# Fitting an antibody Fv to a DUF1566 domain-containing protein

The site on this DUF1566 domain-containing protein posed a problem of mixed chemistry. Its helices, strands and loops presented aromatic and aliphatic side chains among polar ones, so a binder had to cover greasy surface while providing partners for the polar groups it buried.

Target sequence: MSIKYQVMRANLGAATNWASAWKACKAYKGEGGNEGDWRLPTQRELLMIWILYPQLIGKGGFTTYSTNYYWSSSEYSANLAWNMLFINGFASSTSKTSSYYVRCIRDL

Starting design: VH: EVQLVESGGGLVQPGGSLRLSCAASEFTFSIYSMSWVRQAPGKGLEWVSVILVQGLTKYADSVKGRFTISRDNSKNTLYLQMNSLRAEDTGVYYCARHSQPRLEYWGQGTLVTVSS VL: DIQMTQSPSSLSASVGDRVTITCQASQDIGKFVNWYQQKPGKAPKLLIFDATSLHTGVPSRFSASGSGTDFTFTISSLQPEDIATYYCHQGMYFPTTFGQGTRLEIK

Predicted starting complex, target first:
Amino acid sequence: MSIKYQVMRANLGAATNWASAWKACKAYKGEGGNEGDWRLPTQRELLMIWILYPQLIGKGGFTTYSTNYYWSSSEYSANLAWNMLFINGFASSTSKTSSYYVRCIRDL
Amino acid sequence: EVQLVESGGGLVQPGGSLRLSCAASEFTFSIYSMSWVRQAPGKGLEWVSVILVQGLTKYADSVKGRFTISRDNSKNTLYLQMNSLRAEDTGVYYCARHSQPRLEYWGQGTLVTVSS
Amino acid sequence: DIQMTQSPSSLSASVGDRVTITCQASQDIGKFVNWYQQKPGKAPKLLIFDATSLHTGVPSRFSASGSGTDFTFTISSLQPEDIATYYCHQGMYFPTTFGQGTRLEIK
């Protein structure tokens, strides 16, 4: 009945632009998932991960987030998309051409 | 260009209350996190509070439970409700707009004096 | 809370001098340090963000460097209009914190 997510245990590659972040998540096949199972979290989901982070770290090979920015799937405009400075939960809307980290989620 | 104009400062007795306002213009207010920063006379800068764009709020320990940050995006206005004021709260209060974690634009400040 | 310790607390220099101010964080904050200028009676103004990046319109005589815990701010050739108090600031962790300030005067 409840909706569950799996968060990738590690960053997906190096920091990249927003369009490539979408593509990278869609192409990922690891951690028991198939191609197309994985996606960028929405900004709301990224906030949820941030809130729960202390409970996730160090379990099941779950690695730390970078102290830098992570992409969400949430779009603001043609040129801007939402991201989060993960260390403090600070959301912002910045250029889709910026290079930020990616950690995908999937629905279980 | 970004404009931030604080108002609502004044002289108040200890234990009193004030509500500060910060009127914002020339940018899309609703997509930026906003902070209050204060400066006691002759002293350095002290961060007071933030309201994140997601709606979460954080406070310096010195003001927790006494101050409340809020915003009205339809009026492009940031607020600071200050209750149970103390002499130590005396200072100039600035509103500032975050660009990512930095405080990129600042208002000119409004003076709060807490004195008997 | 992260302490930002600025040095020196005040200094006096001549026009044309190279001026250096340092800031030390009590723990690793990566590149997330900002530098502000506050002229007497005025609001603070952002000069440098993310340790090294000049904010729009800031003259090139201002520069900064560092990462981790040790940060340096430099004015390459001091000008009369640079009389101000300078603050470092970490924006990485809440509560965000400022250094104590460095008051700069012209001899």
């Amino acid at each position: 009945m409840s909706i569950k997510y799996q968060v990738m245990r590690a960053n997906l590659g190096a920091a990249t632009n927003w369009a490539s972040a979408w593509k990278a998540c869609k192409a990922y096949k690891g951690e028991g998932g198939n191609e197309g199972d994985w996606r960028l979290p929405t900004q709301r989901e990224l906030l949820m991960i941030w809130i729960l982070y202390p409970q996730l770290i160090g379990k099941g090979g779950f690695t730390t987030y970078s102290t830098n920015y992570y992409w969400s799937s949430s779009e603001y405009s043609a040129n801007l998309a939402w991201n989060m400075l993960f260390i403090n939960g600070f959301a912002s809307s910045t250029s889709k051409t910026s290079s930020y980290y990616v950690r995908c989620i999937r629905d279980l | 260009e970004v404009q931030l104009v604080e108002s609502g400062g004044g002289l108040v007795q200890p234990g009193g209350s004030l509500r500060l306002s910060c009127a914002a213009s020339e940018f899309t207010f609703s997509i930026y996190s906003m902070s209050w920063v204060r400066q006691a006379p002759g002293k350095g800068l002290e961060w007071v509070s933030v309201i994140l764009v997601q709606g979460l709020t954080k406070y310096a320990d010195s003001v927790k439970g006494r101050f409340t940050i809020s915003r009205d995006n339809s009026k492009n206005t940031l607020y600071l409700q200050m209750n149970s004021l103390r002499a130590e709260d005396t200072g100039v209060y600035y509103c500032a707009r975050h660009s990512q974690p930095r405080l990129e634009y600042w208002g000119q400040g409004t003076l709060v004096t807490v004195s008997s | 809370d992260i302490q930002m310790t600025q040095s020196p607390s005040s200094l006096s220099a001549s026009v044309g001098d190279r001026v250096t101010i340092t800031c030390q964080a009590s723990q690793d904050i990566g590149k997330f340090v900002n530098w502000y200028q506050q002229k007497p009676g005025k609001a603070p103004k952002l000069l440098i963000f993310d340790a090294t990046s000049l904010h729009t319109g800031v003259p090139s005589r201002f520069s900064a460097s560092g990462s981790g815990t040790d940060f340096t701010f430099t004015i390459s050739s001091l000008q009369p209009e640079d009389i101000a108090t300078y603050y470092c600031h970490q924006g990485m962790y809440f509560p965000t914190t400022f250094g104590q300030g460095t008051r700069l005067e012209i001899k």

Structures and outcomes alike were computed, and nothing was measured at the bench. Numbering is sequential along each chain. Binder residues carry VH or VL, and residues without a chain label belong to the target.

## 1. CDR-H2 and CDR-L1

VH L52->D / VL K31->S gave a much poorer predicted binder than the starting design. VH L52 had rested against the target's F90, while VL K31 only grazed N68. The variant could not be placed reliably, so its contacts were unknown. Burying a carboxylate beside a phenyl ring was a plausible cost, although neither mutation was tested alone.

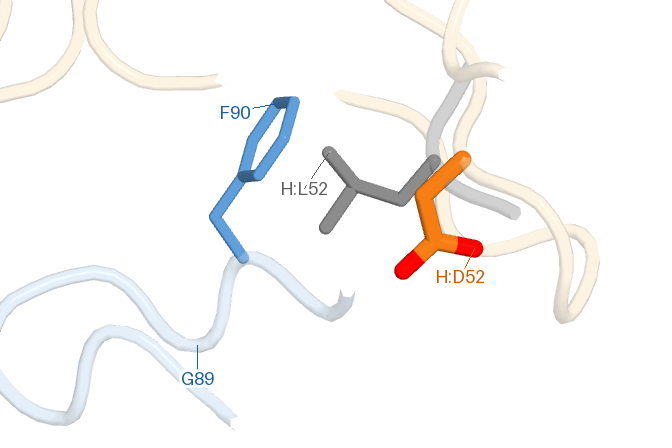
VH L52->D is overlaid on the earlier design's pose near G89 and F90, with the old side chain gray, the new one orange and target residues blue. Dashes in these pictures mark polar contacts in a single prediction; only those that persist from model to model count as bonds in the text.

## 2. CDR-H2 and CDR-H3

The predicted effect of VH V53->F / VH Q100->Y was strongly negative. In the starting design, VH V53 lay against W82 and A91, and VH Q100 hydrogen-bonded to the target's Y69 and Y100. No dependable binding arrangement emerged for the variant, perhaps because one or both new rings lacked room.

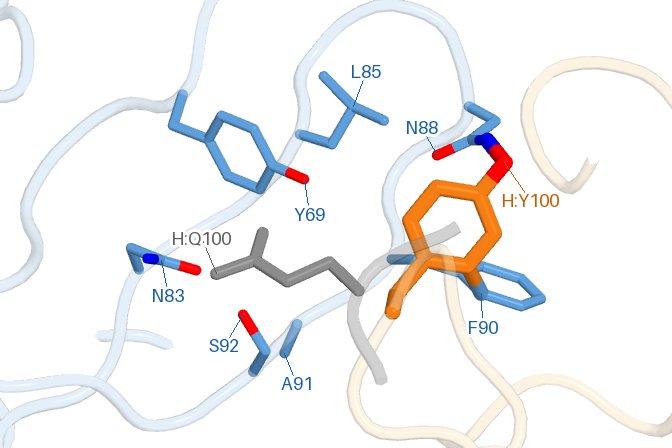
VH Q100->Y is shown with Y69, N83, L85, F90 and S92.

## 3. Neighbors in CDR-H2

VH Q54->F / VH L56->I was predicted to be harmless but brought no gain, so the starting design stayed. Phenylalanine at VH 54 gave up a hydrogen bond to the G89 backbone, kept L47 and A91, and reached Q43. VH I56 met W50 as leucine had. Added nonpolar contact may have offset the lost bond.

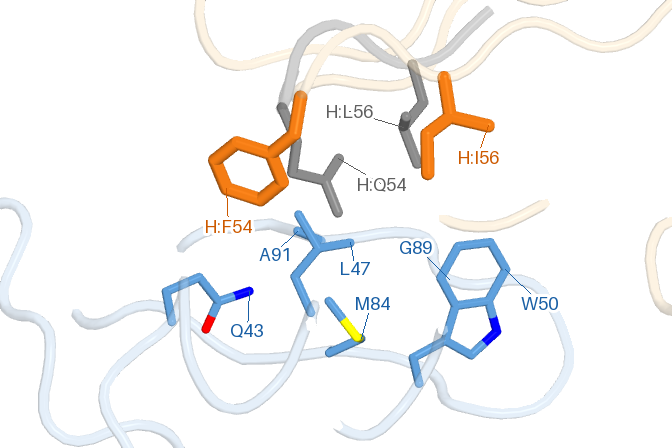
VH Q54->F / VH L56->I is shown with Q43, L47, W50, G89 and A91.

## 4. CDR-H2 and CDR-L3

VH L56->F / VL F94->Y produced a better predicted binder and became the best design so far. Where leucine had touched only W50, VH F56 spread across the helical residues L47, W50 and I51. VL Y94 stayed against N88, added a hydrogen bond to its backbone and reached F90, while VH L52 gained contact with G89. A broader ring seemed suited to the greasy helix, and a hydroxyl to the loop backbone, but their contributions could not be separated.

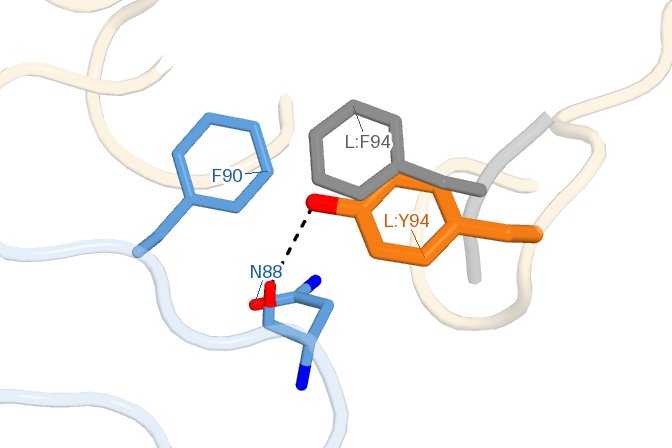
VL F94->Y is shown beside N88 and F90.

## 5. CDR-H2 and CDR-H3

VH F56->S / VH P101->R was predicted to be very harmful relative to variant 4. VH F56 had covered the helical patch, and VH P101 had sat against L85. The new complex was too uncertain to read. Serine offers little nonpolar surface and arginine brings bulk and charge, so either could have disrupted a hydrophobic contact.

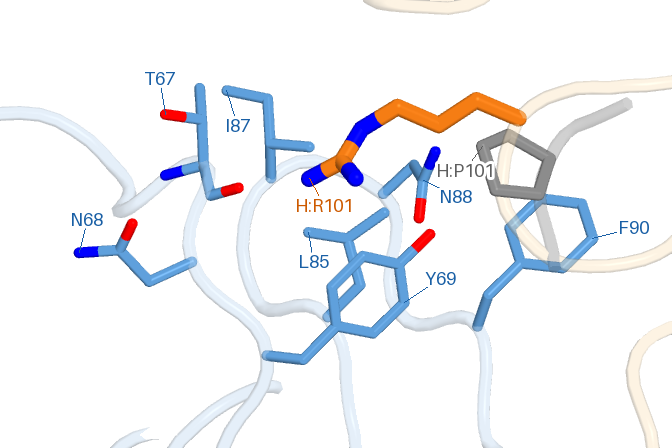
VH P101->R is overlaid on the earlier design's pose among Y69, L85, I87, N88 and F90.

## 6. Within CDR-L3

For VL M92->T / VL T96->L, the predicted effect was strongly positive, and both mutations were carried forward. VL T96 had made no consistent target contact, whereas leucine reached F90. VL T92 kept I87 but lacked methionine's contact with T67 and the main-chain hydrogen bond to N88. Elsewhere, VH Q100 exchanged its hydrogen bond to Y69 for bonds to N83 and the F90 backbone, and met L85. Fuller burial of the F90 ring was a reasonable explanation, though the change at VL 92 or the rearranged glutamine could also have contributed.

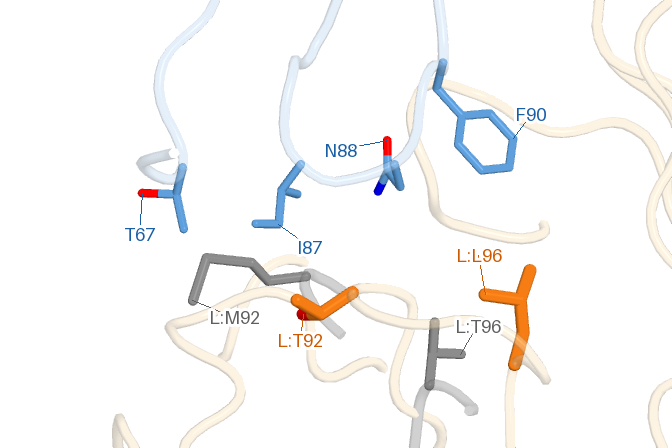
VL M92->T / VL T96->L is shown with T67, I87, N88 and F90.

## 7. CDR-H3 and CDR-L3

VH P101->D / VL Y94->Q was a poorer predicted binder than variant 6. Aspartate at VH 101 stayed beside F90 but lost L85. Glutamine at VL 94 preserved the W50 contact and the bond to the N88 backbone, yet no longer lay against N88 or F90. VH Q100 also lost its hold on Y69, N83 and L85 while bonding to S92. Both replacements were probably too polar for the surroundings of F90.

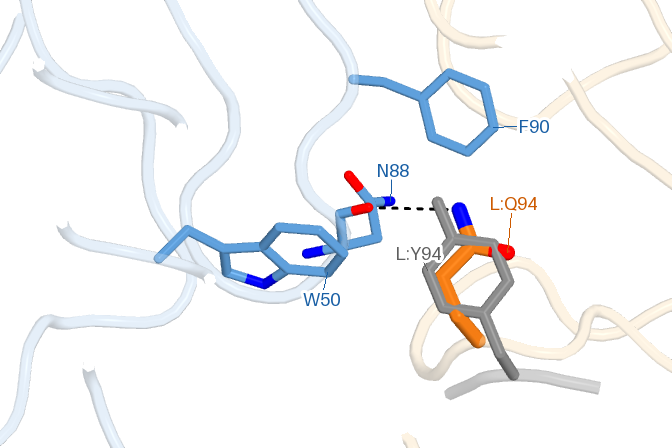
VL Y94->Q appears with W50, N88 and F90.

## 8. CDR-H3 and CDR-L1

The predicted effect of VH Q100->T / VL F32->H was neutral, and neither mutation was kept. Threonine still touched Y69, L85 and F90. In place of glutamine's hydrogen bonds, it bonded to the A91 backbone and, through its own main chain, to Y69. VL H32 retained L85, met Y69 and turned a nonpolar contact with T67 into a bond to that residue's backbone. This region apparently accepted more than one polar network.

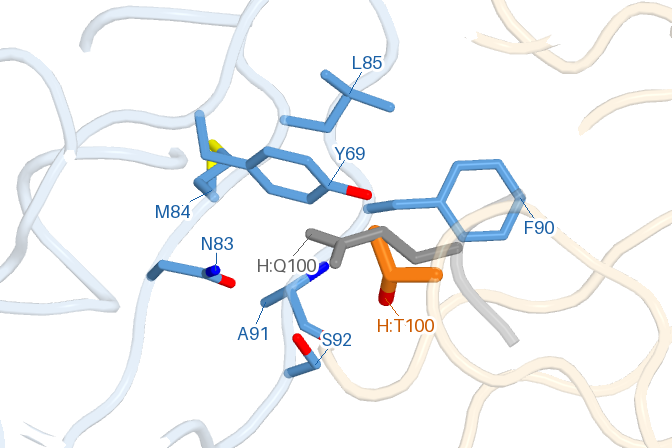
VH Q100->T appears among Y69, N83, L85, F90 and A91.

## 9. CDR-H3 and CDR-L3

With VH Q100->I / VL Y94->N, the design became a much poorer predicted binder. Isoleucine covered glutamine's neighbors and added A91, but lost the hydrogen bonds to N83 and the F90 backbone. VL N94 kept the bond to the N88 backbone without any of tyrosine's packing against W50, N88 and F90, and VH P101 lost F90 too. As in variant 7, a hydrogen bond at VL 94 seemed no substitute for the ring, though unsatisfied polar groups near VH 100 could also have mattered.

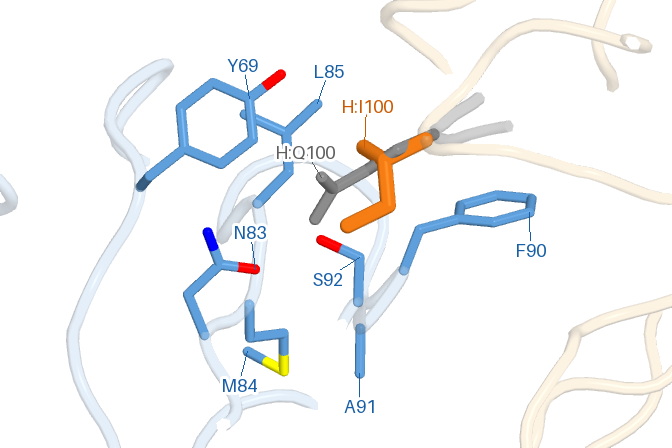
VH Q100->I is shown with Y69, N83, L85, F90, A91 and S92.

## 10. CDR-H3 and CDR-L3

VH P101->V / VL Y93->V was predicted to be neither helpful nor harmful, leaving variant 6 as the best design so far. VH V101 kept F90 but lost L85, and VL V93 no longer reached I87. VH Q100 moved from L85 and F90 toward the target's T94 and Y100, while the VL T92 main chain bonded to N88 again. The gains and losses may have balanced.

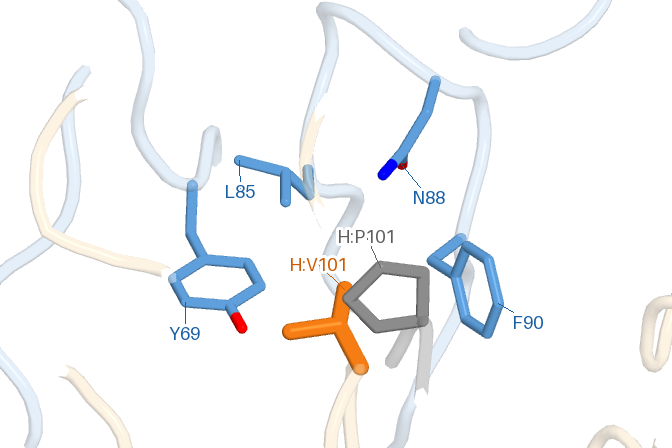
VH P101->V is drawn with Y69, L85, N88 and F90.

## 11. CDR-H2 and CDR-L3

VH Q54->V / VL G91->Q had a negative predicted effect. Valine kept Q43 and L47 but dropped the bond to the G89 backbone. VL Q91 made the same main-chain bond to N88 as glycine, while VL L96 lost F90. Because variant 3 had tolerated losing the G89 bond, valine's smaller surface or crowding of CDR-L3 by glutamine seemed likelier causes than that loss alone.

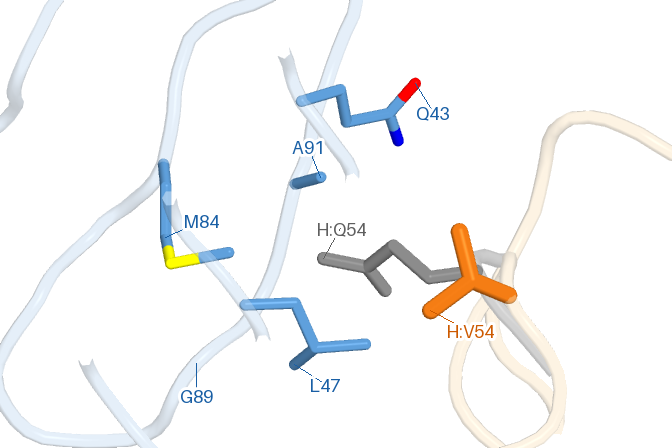
VH Q54->V appears near Q43, L47, M84, G89 and A91.

## 12. Within CDR-L3

VL G91->S / VL Y93->L was predicted to be helpful, and it replaced variant 6 as the best design so far. Serine preserved the main-chain bond to N88, and leucine took over tyrosine's contact with I87. Between them, VL T92 recovered its own main-chain bond to N88. The loop may have settled more favorably, but that bond had also returned in the neutral variants 8 and 10, so the contacts did not fully explain the gain.

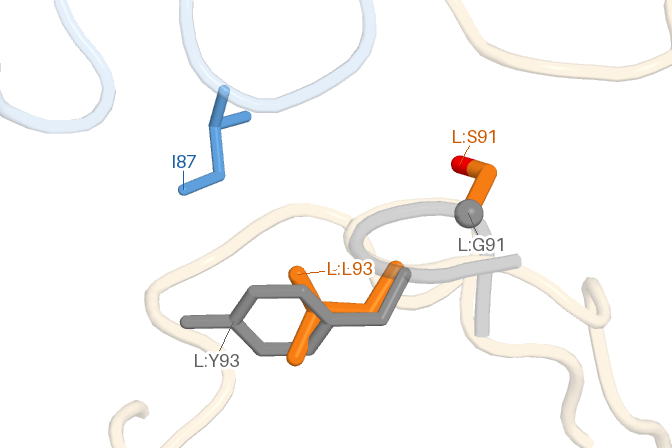
VL G91->S / VL Y93->L is shown beside I87.

## 13. CDR-H1 and CDR-L3

Against variant 12, the predicted effect of VH I31->S / VL Y94->W was neutral, and the pair was not retained. Serine only skimmed Y76 and W82, where isoleucine had made firm contact. Tryptophan reproduced tyrosine's contacts with W50, N88 and F90, including the backbone bond, as an aromatic hydrogen-bond donor might be expected to. VH V50 and VL L96 lost F90, and VH L52 lost G89, without an evident net penalty.

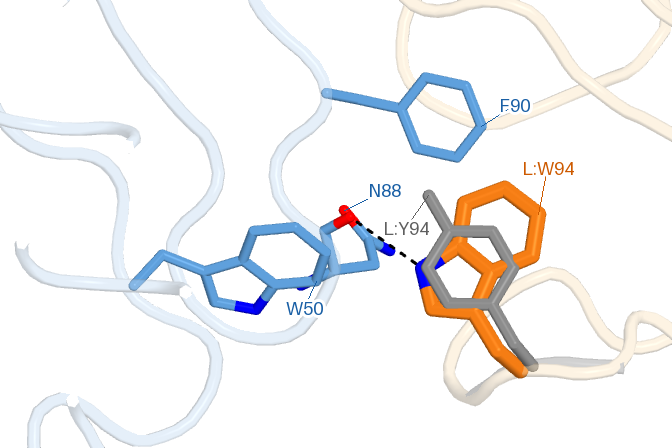
VL Y94->W is drawn with W50, N88 and F90.

## 14. CDR-H1 and CDR-H2

VH S33->T / VH L52->I yielded a much poorer predicted binder. Both new residues still touched F90, and VH 52 traded G89 for L47. Other losses lay farther off: the VH Q54 bond to G89, the VL T92 bond to N88, and the VL L96 contact with F90. Threonine and isoleucine both branch next to the backbone, and that bulk may have shifted how F90 sat between the chains.

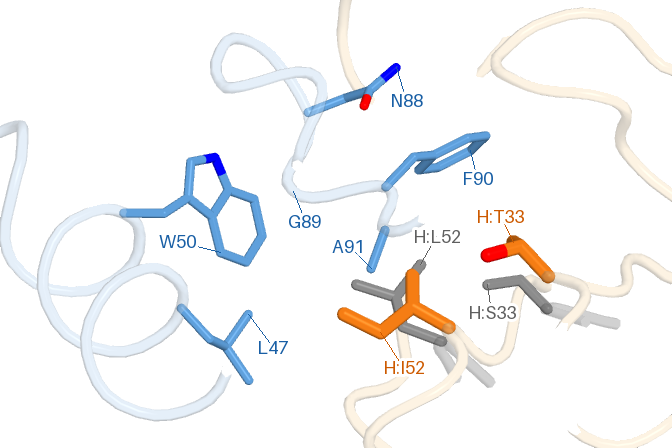
VH S33->T / VH L52->I is shown with L47, N88, G89 and F90.

## 15. CDR-H1 and CDR-H3

The pair VH S33->A / VH Q100->K was predicted to be harmful. Alanine maintained serine's contact with F90. Lysine stayed against Y69 and S92 and bonded to the target's Y100, but gave up L85, F90 and glutamine's bonds to N83 and the F90 backbone. VH Q54 also lost its bond to G89. A charged amine probably suited these strands less well than an amide, although the missing serine hydroxyl could not be ruled out.

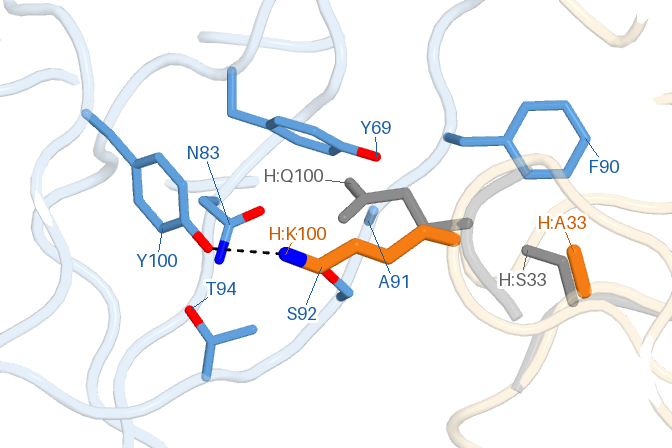
VH S33->A / VH Q100->K appears with the target's Y69, N83, F90, S92 and Y100.

## 16. CDR-H2 and CDR-H3

For VH F56->V / VH H98->I, the predicted effect was strongly negative. Valine touched only L47, abandoning phenylalanine's contacts with W50 and I51. VH I98 met F90 as histidine had, but VH S33, VH V50 and VL L96 all lost that ring. Thinner coverage of the helix and a distorted pocket around F90 were both plausible causes.

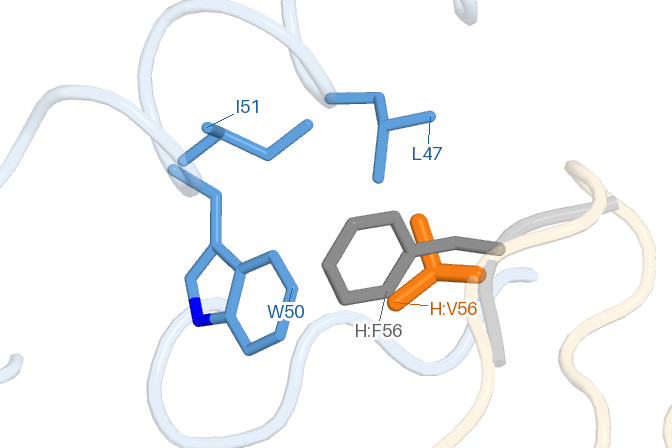
VH F56->V is shown beside L47, W50 and I51.

## 17. Within CDR-H2

VH L52->Y / VH K58->F was predicted to be very harmful. Tyrosine retained G89 and F90 and added a hydrogen bond to the N88 backbone. VH K58 had only brushed W50, and its replacement found no lasting partner. Meanwhile VH V50 lost F90, and VH Q100 gave up L85 and its bond to the F90 backbone while bonding to the target's Y100. The larger ring at VH 52 may have displaced the target enough to outweigh the new bonds.

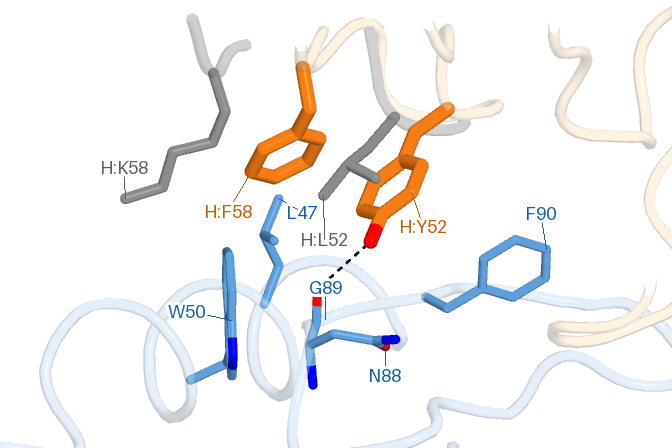
VH L52->Y / VH K58->F is drawn with W50, N88, G89 and F90.

## 18. CDR-H2 and CDR-H3

The variant carrying VH F56->Y / VH P101->F was a much poorer predicted binder. Tyrosine kept W50 and I51, while VH F101 held L85 but lost F90. VH Q100 lost L85 and its bond to N83, and VH V50 parted from F90. Replacing a compact, rigid proline with a large ring may have reshaped CDR-H3, though a hydroxyl near the nonpolar helix could also have carried a cost.

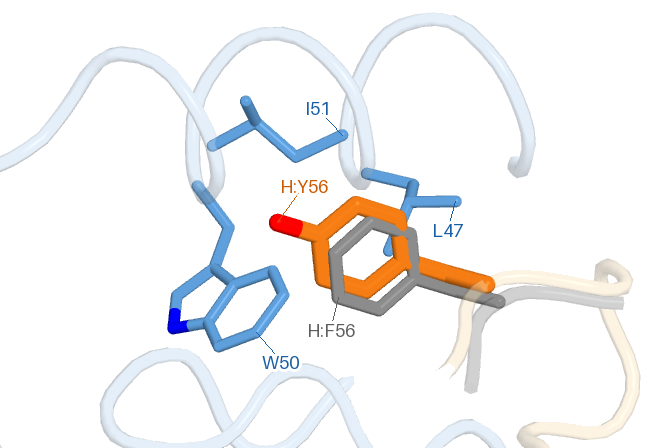
VH F56->Y appears with L47, W50 and I51.

## The final design and what the predictions favored

Variant 12 was the best overall, a much better predicted binder than the starting design, with a confidently modelled interface. It carried VH L56->F / VL G91->S / VL M92->T / VL Y93->L / VL F94->Y / VL T96->L.

Final design: VH: EVQLVESGGGLVQPGGSLRLSCAASEFTFSIYSMSWVRQAPGKGLEWVSVILVQGFTKYADSVKGRFTISRDNSKNTLYLQMNSLRAEDTGVYYCARHSQPRLEYWGQGTLVTVSS VL: DIQMTQSPSSLSASVGDRVTITCQASQDIGKFVNWYQQKPGKAPKLLIFDATSLHTGVPSRFSASGSGTDFTFTISSLQPEDIATYYCHQSTLYPLTFGQGTRLEIK

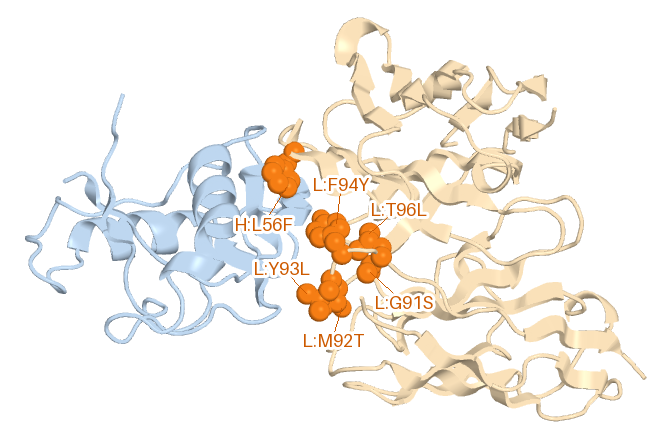
The whole final complex is shown with the target pale blue, the binder pale orange and side chains that differ from the start as orange spheres.

Because mutations came in pairs, preferences at single positions remained inferences. Above all, the predictions favored a snug, largely nonpolar pocket for the target's F90, built from VH S33, VH V50, VH L52, VH H98, VH P101, VL Y94 and VL L96. Within it, they favored leucine at VH 52 and VL 96, a compact proline or valine at VH 101, and at VL 94 a tyrosine or tryptophan able to bond to the N88 backbone.

Around the pocket, they favored phenylalanine at VH 56 against W50 and I51, an uncharged polar glutamine or threonine at VH 100 along the strands, and small residues at VL 91 and VL 92 with their main chain facing N88. VH 31, VL 32 and VL 93 appeared more forgiving, and VH 54 accepted phenylalanine. The changes to avoid, by these predictions, were charge at VH 52, VH 100 or VH 101, small side chains at VH 56, loss of the ring at VL 94, and new branching or bulky rings that could crowd the VH side of the F90 pocket.